# What does this bacterial domain ask of an antibody?

What would an antibody need to hold a surface glutamate on a helix, with greasy residues close by? That glutamate belongs to the OmpR/PhoB-type domain-containing protein from Serratia, the target here.

Target sequence: MDRKKLFGFWVEPDLQIDVKHNRIVRLSTDKPSANFSCAIVSLKEVTMAILTYLLKHAGDKYVSRQELLSEVIGKMNYSSSNQFLWQELKELKLKLALLGISEEIIITSRSKGISISRGDIKTLYY

Starting antibody, heavy and light variable domains: VH: EVQLVESGGGLVQPGGSLRLSCAASGFKGRKTFTHWVRQSPGKGLEWVARILMQHEIIRYADSVKGRFTISADTSKNTAYLQMNSLRAEDTAIYYCSRRRNLFFNPPTYWGQGTLVTVSS VL: DIQMTQSPILLSASVGDRVTITCRASQDIYFVVAWYQQRTNGSPRLLIYSAFRLKSGVPSRFSGSRSGTDFTLTISSLQPEDEADYYCQQSLSAPLTFGAGTKVEIK

A model of the two together, with the target as the first chain:
Amino acid sequence: MDRKKLFGFWVEPDLQIDVKHNRIVRLSTDKPSANFSCAIVSLKEVTMAILTYLLKHAGDKYVSRQELLSEVIGKMNYSSSNQFLWQELKELKLKLALLGISEEIIITSRSKGISISRGDIKTLYY
Amino acid sequence: EVQLVESGGGLVQPGGSLRLSCAASGFKGRKTFTHWVRQSPGKGLEWVARILMQHEIIRYADSVKGRFTISADTSKNTAYLQMNSLRAEDTAIYYCSRRRNLFFNPPTYWGQGTLVTVSS
Amino acid sequence: DIQMTQSPILLSASVGDRVTITCRASQDIYFVVAWYQQRTNGSPRLLIYSAFRLKSGVPSRFSGSRSGTDFTLTISSLQPEDEADYYCQQSLSAPLTFGAGTKVEIK
């Protein structure tokens, strides 16, 4: 079962994180005339990997910056630098804001690392 | 259902202290930010402070930094605002508010507020 | 800090009128905007979140829109119970900031 392929996440009421296609999709729940039926942002592969790692591992705790550097960024053959991580987190916050999501869901602590406000999140596997 | 109840308001002289409480019920253990927002005649709504209870991640408005302290007791599902060195301009109705524990929602649930009057 | 400039301050309209309230952000906040209603002696009530999205239980006559940093709350057909103060609010980052408010009165 450790070989299950992550499909994505569903965040109620209207958000899909589509890991396979590196995108976040926000569905319309309301008036078709005034509202967009679907909003989509694309993420770079490394940015999606950071997001999914946080969603999987940061539950009630922080993930250290070093852990993100070694377990995600370094394993994807990117520069394992704090500058690279900072830029990717900034990009993630921007993409979320384009979907109307507060940057405050990404929680940072200088001493403890990075966490995410999860809400009601369902993990989906193939 | 979901309910927020503020308490601890009252009349106090400048320089005095008050402690406000925000008791929550009906939340099914969801983590979220709890906010204090105040409203005064003529100034409207002003955000004061927030806390993410289990992480104790805290932020204050500049106008209250150093004088107010936000805290929480997760076992009682209660947030607190300790207000010290009170000034006349702190006179307001103080609301607590919580986000629905979802990505999208701003402060969603609001209590009825508690009045703080700072007067000689 | 992100300033939210709301207009008009006061709006007087008749039942059935289309009412429009605007709010301008001092910088790009994308869609991270909410609208609140506050009736006399009441607490703020969330109407719209993420610029467009109607909160559950809010009548469909309320809608929101965005053009750049300009945001609009529209009431398509004003009802007597819509007499209230209305506030925009940005939630992109702390400090969270509100518009100064719009008082909507029924003629």
């Amino acid at each position: 079962m450790d070989r299950k392929k992550l499909f994505g996440f569903w965040v109620e009421p209207d958000l899909q994180i589509d890991v396979k296609h590196n995108r976040i999709v926000r569905l319309s729940t309301d008036k078709p005339s005034a509202n967009f039926s679907c909003a989509i942002v694309s993420l770079k592969e490394v940015t999606m990997a950071i997001l999914t790692y946080l969603l999987k591992h940061a539950g009630d705790k922080y993930v250290s910056r070093q852990e993100l550097l070694s377990e995600v960024i370094g394993k994807m053959n990117y520069s394992s630098s704090n500058q690279f991580l900072w830029q990717e987190l900034k990009e993630l916050k921007l993409k979320l804001a384009l979907l109307g999501i507060s940057e405050e869901i990404i929680i940072t602590s200088r001493s403890k690392g990075i966490s995410i406000s999860r809400g009601d999140i369902k993990t989906l596997y193939y | 259902e979901v309910q927020l109840v503020e308490s601890g308001g009252g009349l106090v002289q400048p320089g005095g202290s008050l402690r406000l409480s925000c008791a929550a019920s009906g939340f099914k253990g969801r983590k979220t930010f709890t906010h204090w927002v105040r409203q005064s005649p003529g100034k409207g709504l002003e955000w004061v402070a927030r806390i993410l209870m289990q992480h104790e991640i805290i932020r204050y408005a500049d106008s209250v930094k150093g004088r107010f302290t936000i805290s929480a007791d997760t076992s009682k599902n209660t947030a607190y605002l300790q207000m010290n060195s009170l000034r006349a301009e702190d006179t307001a109705i103080y609301y607590c508010s919580r986000r629905r524990n979802l990505f999208f929602n701003p402060p969603t649930y609001w209590g009825q507020g508690t009045l703080v009057t700072v007067s000689s | 800090d992100i300033q939210m400039t709301q207009s008009p301050i006061l709006l007087s309209a008749s039942v059935g009128d289309r009412v429009t309230i605007t709010c301008r952000a001092s910088q790009d906040i994308y869609f991270v905007v909410a609208w609140y209603q506050q009736r006399t002696n009441g607490s703020p009530r969330l109407l719209i979140y993420s610029a467009f999205r109607l909160k559950s239980g809010v009548p469909s006559r309320f809608s929101g829109s965005r053009s750049g940093t300009d945001f609009t709350l529209t009431i398509s057909s004003l009802q007597p119970e819509d007499e209230a103060d209305y506030y925009c609010q940005q939630s992109l980052s702390a400090p969270l900031t509100f518009g100064a408010g719009t008082k909507v009165e029924i003629k």

The glutamate is Glu104, and in the starting model it forms salt bridges with heavy-chain Arg50 and Arg99. Nearby, light-chain loops cover the target's Leu94, Ala97 and Leu98 and line up along Gly100 to Glu103, while heavy-chain Phe103 sits among Val11, Leu15 and Ile105. Numbering runs sequentially along each chain.

Structures and binding effects alike are computed estimates, and only experiments could confirm them. Each candidate below alters the working design, the best found so far, and replaces it only if predicted to bind better.

## 1. Light-chain Y30L

Would light-chain Y30L be a gain or a loss for binding?

Seemingly a loss, by prediction, so the working design stays as it is. Tyr30, in the first light-chain loop, lies against the target's Leu94, Ala97 and Leu98. Leu30 has no reliably modelled position there. Leucine is greasy too but has no aromatic ring, which may be what is missed.

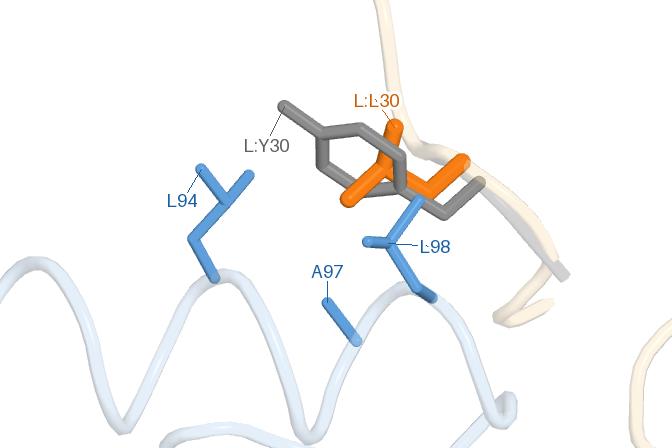
Light-chain Y30L near the target's Leu94, Ala97 and Leu98, with the old side chain gray, the new one orange and target residues blue. Throughout, dashed lines are the polar contacts of just the one model drawn; the discussion ignores those that don't recur across predictions.

## 2. Heavy-chain N101H

If heavy-chain N101H is introduced, what happens to binding?

Binding is predicted to stay put, and the mutation is not carried forward. Asn101, in the third heavy-chain loop, touches the target's Gly119; His101 leans on Asp120 instead. One modest contact replaces another, which may be why little changes.

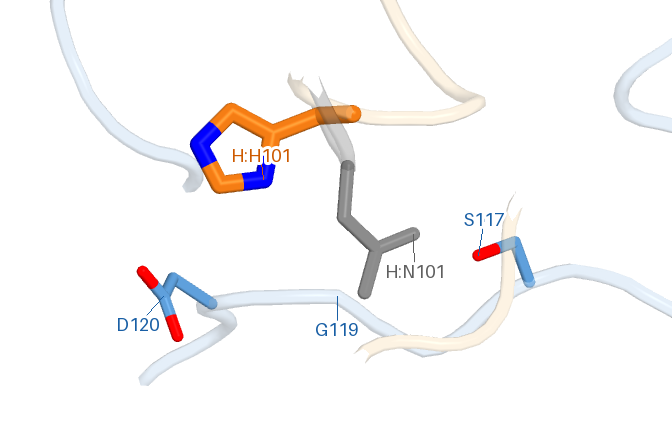
Heavy-chain N101H near the target's Ser117, Gly119 and Asp120.

## 3. Heavy-chain I57V + light-chain V32Y

Does the pair heavy-chain I57V + light-chain V32Y make this a weaker binder of the target?

Yes, a far weaker one, the model predicts, and the working design is unchanged. Heavy-chain Ile57 had been touching the target's Tyr62 and Ile107, and light-chain Val32 its Ala97, Gly100, Ile101 and Ser102. Neither replacement can be placed with confidence. Tyrosine is much bulkier than valine, so crowding at position 32 is a possible cause, but the pair cannot be untangled.

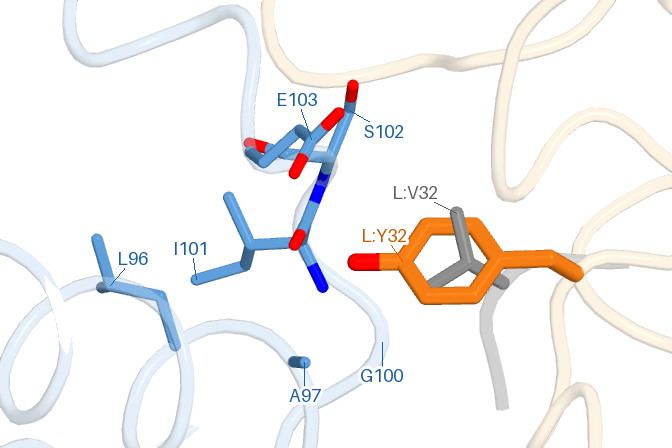
Light-chain V32Y near the target's Leu96, Ala97, Gly100, Ile101, Ser102 and Glu103.

## 4. Light-chain V32A + L92I

Is light-chain V32A + L92I expected to be affinity-enhancing or affinity-reducing?

Expected to be strongly reducing, so neither mutation is kept. Val32 covers the target's Ala97 to Ser102 stretch, while Leu92, in the third light-chain loop, makes backbone hydrogen bonds to Ser102 and Glu103. Both new residues lack a dependable modelled position. Alanine offers less greasy surface than valine, which may contribute, though the share owed to L92I is unknown.

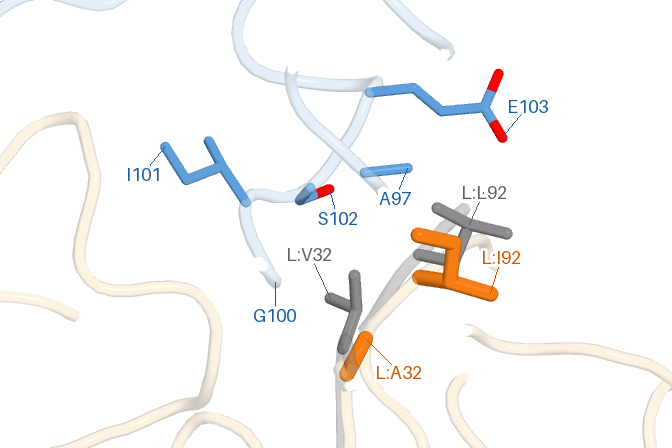
Light-chain V32A and L92I near the target's Ala97, Gly100, Ile101, Ser102 and Glu103.

## 5. Light-chain S91Y

Is binding to the target preserved with light-chain S91Y?

Preserved and improved, according to the prediction, and Tyr91 joins the working design. Residue 91 sits in the third light-chain loop, where its backbone hydrogen-bonds to the target's Ser102 both before and after the change. No new contact is seen here, so the contacts leave the gain unexplained.

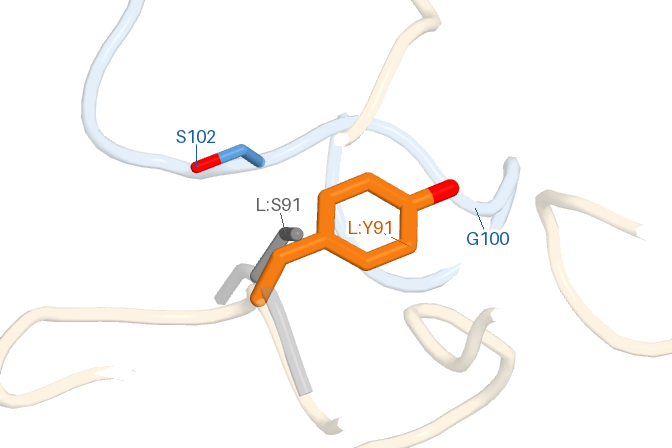
Light-chain S91Y near the target's Gly100 and Ser102.

## 6. Light-chain F31T

Is light-chain F31T a gain or a loss?

Seemingly neither; the prediction is a wash, and Phe31 remains. That phenylalanine only grazes the target's Ala97, Leu98 and Gly100. Thr31 hydrogen-bonds through its side chain to the backbone of Gly100, while light-chain Ser93 gives up its contact with Glu103. A polar gain may be offsetting the lost contacts.

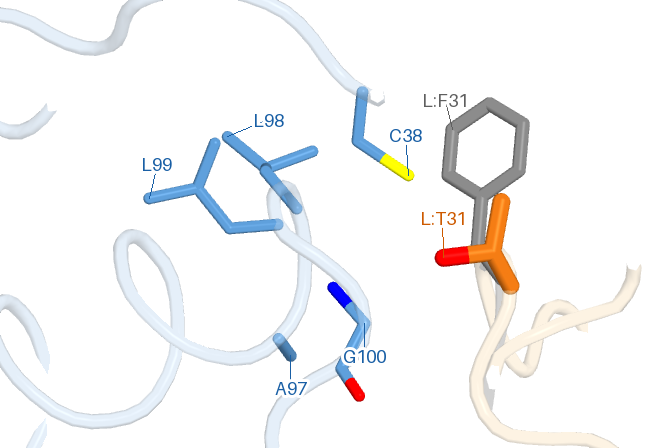
Light-chain F31T near the target's Cys38, Ala97, Leu98, Leu99 and Gly100.

## 7. Heavy-chain L102R + light-chain L92H

What happens to binding with heavy-chain L102R + light-chain L92H?

Binding is predicted to decrease, and the working design stands. Heavy-chain Leu102 rests on the target's Ile105 and Ser117; Arg102 merely brushes Arg118. Light-chain His92 keeps the backbone bond to Ser102 and touches Glu103, but loses the backbone pairing with Glu103. Heavy-chain Arg99 also drops its salt bridge with Glu104. Trading a greasy side chain for a charged one beside Ile105 may hurt, though the two mutations were not tested apart.

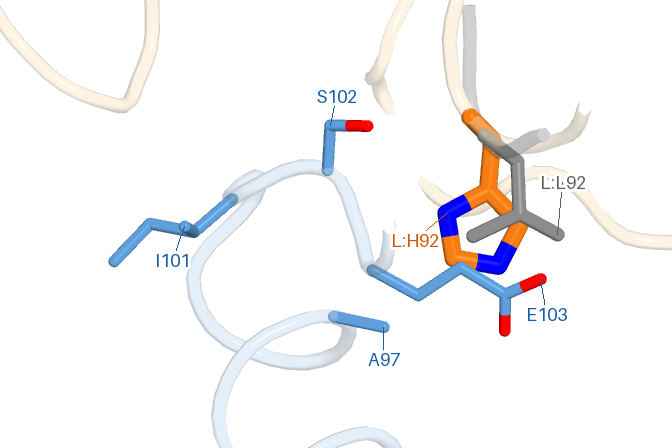
Light-chain L92H near the target's Ala97, Ile101, Ser102 and Glu103.

## 8. Heavy-chain F104A + light-chain Y49W

Does heavy-chain F104A + light-chain Y49W give a weaker binder?

Not weaker; stronger, in fact, by prediction, and both mutations enter the working design. Heavy-chain Phe104 had broad contact with the target, from Val11 to Leu15 and at Arg26 and Ile101, whereas Ala104 just grazes Arg26. Light-chain residue 49, in the framework, goes from a glancing touch on Pro13 and Arg26 to firm contact with Arg26. Light-chain Ser50 loses hydrogen bonds to Arg26 and Gly100, while heavy-chain Arg99 gains one to Ser102. Tryptophan's wide aromatic surface may help, but on balance the contacts do not explain the gain, nor show which mutation matters.

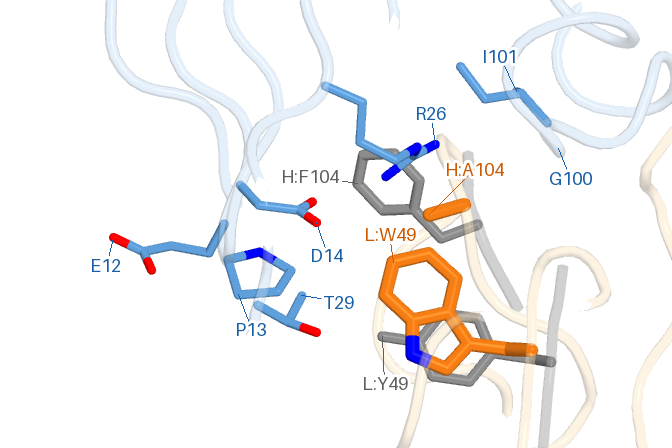
Heavy-chain F104A and light-chain Y49W near the target's Glu12, Pro13, Asp14, Arg26, Thr29, Gly100 and Ile101.

## 9. Heavy-chain Q54N

Is heavy-chain Q54N expected to enhance or reduce affinity?

Expected to do neither, so Gln54 stays. In the second heavy-chain loop, Gln54 rests against the target's Asp60; Asn54 hydrogen-bonds to that same residue. Both side chains are uncharged amides, a likely reason the swap matters little.

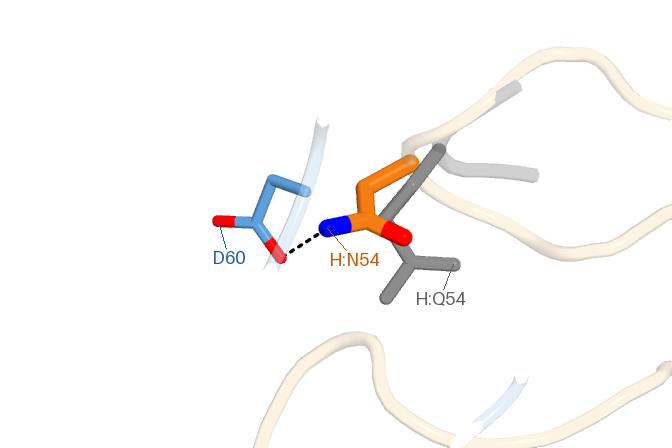
Heavy-chain Q54N near the target's Asp60.

## 10. Heavy-chain I57D

Is binding preserved with heavy-chain I57D?

Preserved and improved, the model predicts, and Asp57 becomes part of the working design. Residue 57 touches the target's Ile107 before and after, and neighboring heavy-chain His55 now reaches Ile107 too. Yet two hydrogen bonds disappear elsewhere, and an acid beside an isoleucine is no obvious match. The contacts do not really account for the gain.

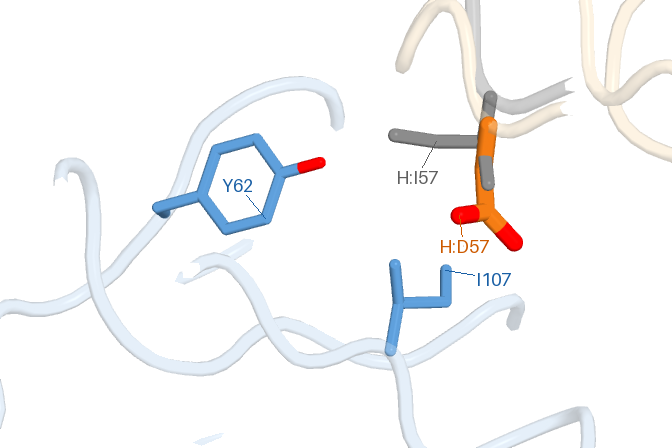
Heavy-chain I57D near the target's Tyr62 and Ile107.

## 11. Light-chain K55Q

Would light-chain K55Q be a gain or a loss?

Seemingly neither, by prediction, and Lys55 is retained. This position, in the second light-chain loop, has no lasting contact with the target as lysine or as glutamine. Removing a positive charge so far from the action plausibly changes little.

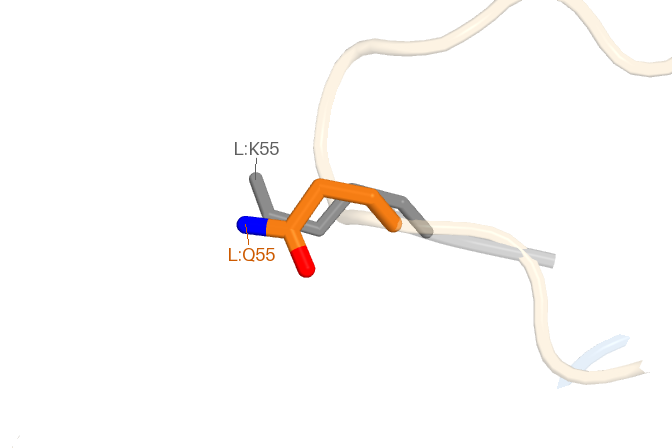
Light-chain K55Q, with no target residue close enough to be drawn.

## 12. Light-chain S50K

What does light-chain S50K do to binding?

Binding is predicted to decrease, so Ser50 is kept. Ser50 lightly touches the target's Leu99 and Gly100. Lys50 presses on Gly100 and Arg26, putting two positive charges close together. Light-chain Trp49 and Arg53 lose their contacts with Arg26, and Phe31 its contact with Leu98. Charge repulsion is a reasonable suspect.

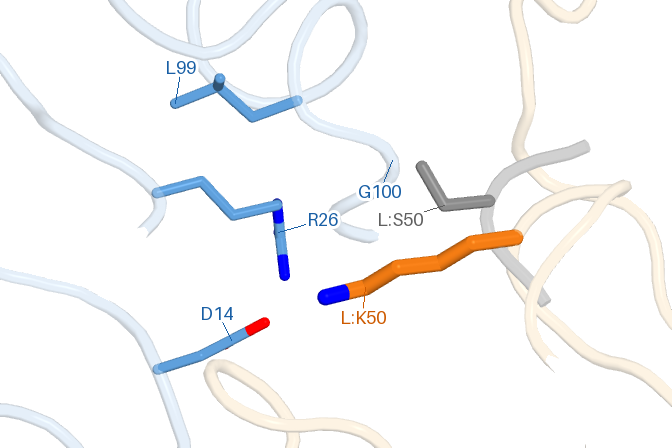
Light-chain S50K near the target's Asp14, Arg26, Leu99 and Gly100.

## 13. Heavy-chain D57S

Does heavy-chain D57S make the binder weaker?

Not weaker, just equivalent, the prediction says, and Asp57 stays in place. Ser57 grazes the target's Ile107 where Asp57 rests on it more fully. Serine is small and polar but uncharged, so a negative charge here seems dispensable.

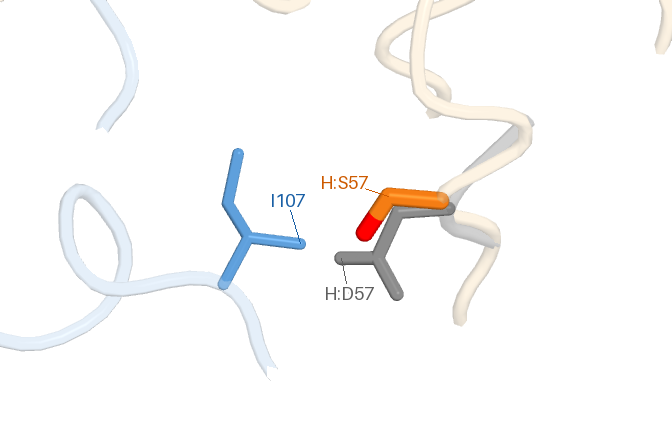
Heavy-chain D57S near the target's Ile107.

## 14. Heavy-chain H55L + L102P

Is heavy-chain H55L + L102P expected to be affinity-enhancing or affinity-reducing?

Expected to be neither, and the working design is untouched. His55 contacts the target's Asp60, Tyr62 and Ile107 and hydrogen-bonds to Tyr62 and Ser115; Leu55 keeps only Tyr62 and adds Lys61. Pro102 holds on to Ser117 but exchanges Ile105 for Arg118. Heavy-chain Lys31 picks up contacts with Gly59 and Ser117, which may compensate. The separate effects remain unknown.

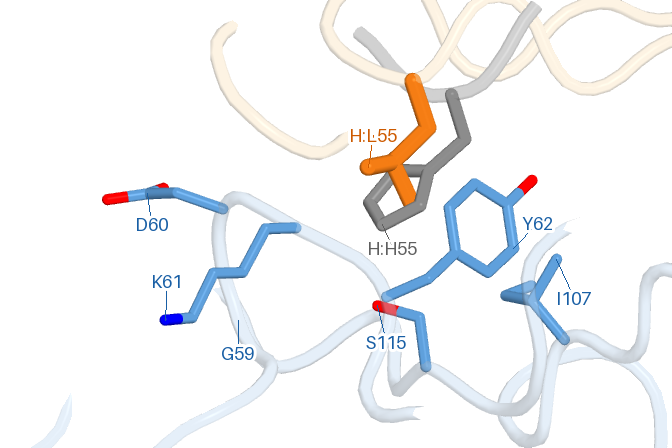
Heavy-chain H55L near the target's Gly59, Asp60, Lys61, Tyr62, Ile107 and Ser115.

## 15. Heavy-chain E56G + L102P

Is binding preserved with heavy-chain E56G + L102P?

Yes, essentially preserved, by prediction, though neither mutation is adopted. Residue 56 has no steady target contact in either form. Pro102 again keeps Ser117 and loses Ile105, this time touching Gly119. Proline, like leucine, is nonpolar, which may be why the exchange is tolerated.

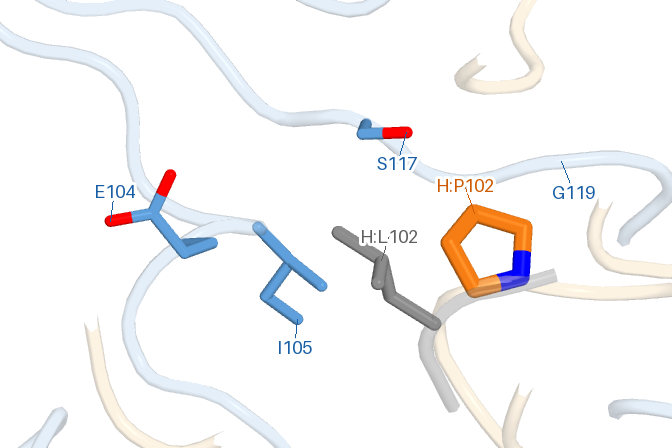
Heavy-chain L102P near the target's Glu104, Ile105, Ser117 and Gly119.

## 16. Light-chain Y30W

Is light-chain Y30W a gain or a loss?

Seemingly neither; a predicted wash, with Tyr30 kept. Trp30 covers the same target residues, Leu94, Ala97 and Leu98. Both side chains are large and aromatic, which fits the even result and the loss seen earlier with leucine.

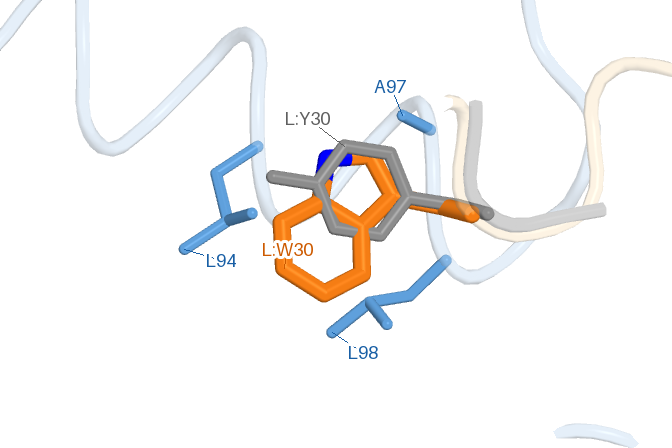
Light-chain Y30W near the target's Leu94, Ala97 and Leu98.

## Which design comes out on top?

The best is the working design reached with heavy-chain I57D, which also carries heavy-chain F104A and light-chain S91Y and Y49W. It is predicted to bind far better than the start.

Final antibody, heavy and light variable domains: VH: EVQLVESGGGLVQPGGSLRLSCAASGFKGRKTFTHWVRQSPGKGLEWVARILMQHEDIRYADSVKGRFTISADTSKNTAYLQMNSLRAEDTAIYYCSRRRNLFANPPTYWGQGTLVTVSS VL: DIQMTQSPILLSASVGDRVTITCRASQDIYFVVAWYQQRTNGSPRLLIWSAFRLKSGVPSRFSGSRSGTDFTLTISSLQPEDEADYYCQQYLSAPLTFGAGTKVEIK

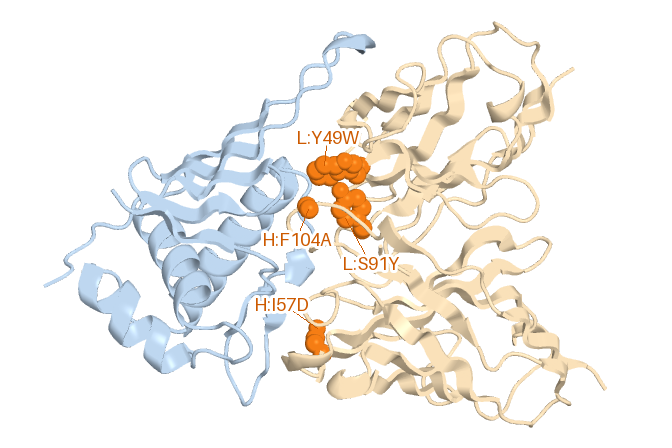
The whole final complex, with the target pale blue, the binder pale orange and the side chains that differ from the start as orange spheres.

## What does this target want from a binder?

The predictions favor a large aromatic at light-chain 30, over the target's Leu94, Ala97 and Leu98. They favor keeping valine at light-chain 32 and leucine at 92, although every change there came with another mutation. Tyrosine at light-chain 91 is a gain on its own; in the final model its side chain also hydrogen-bonds to the backbone of Gly100.

Near the target's Arg26, the predictions disfavor lysine at light-chain 50. Tryptophan at light-chain 49 looks promising, but it arrived together with heavy-chain F104A.

On the heavy chain, position 57 accepts aspartate or serine, with aspartate predicted better than isoleucine. Position 102 seems to suit a nonpolar residue; arginine there came with a loss, though not alone. Arg50, bound to Glu104, and Phe103, among Val11, Leu15, Ile105 and Ile116, look central in the final model but were never varied. Heavy-chain 54 and 101 and light-chain 31 and 55 tolerated the single changes tried, so they look like poorer places to seek large gains.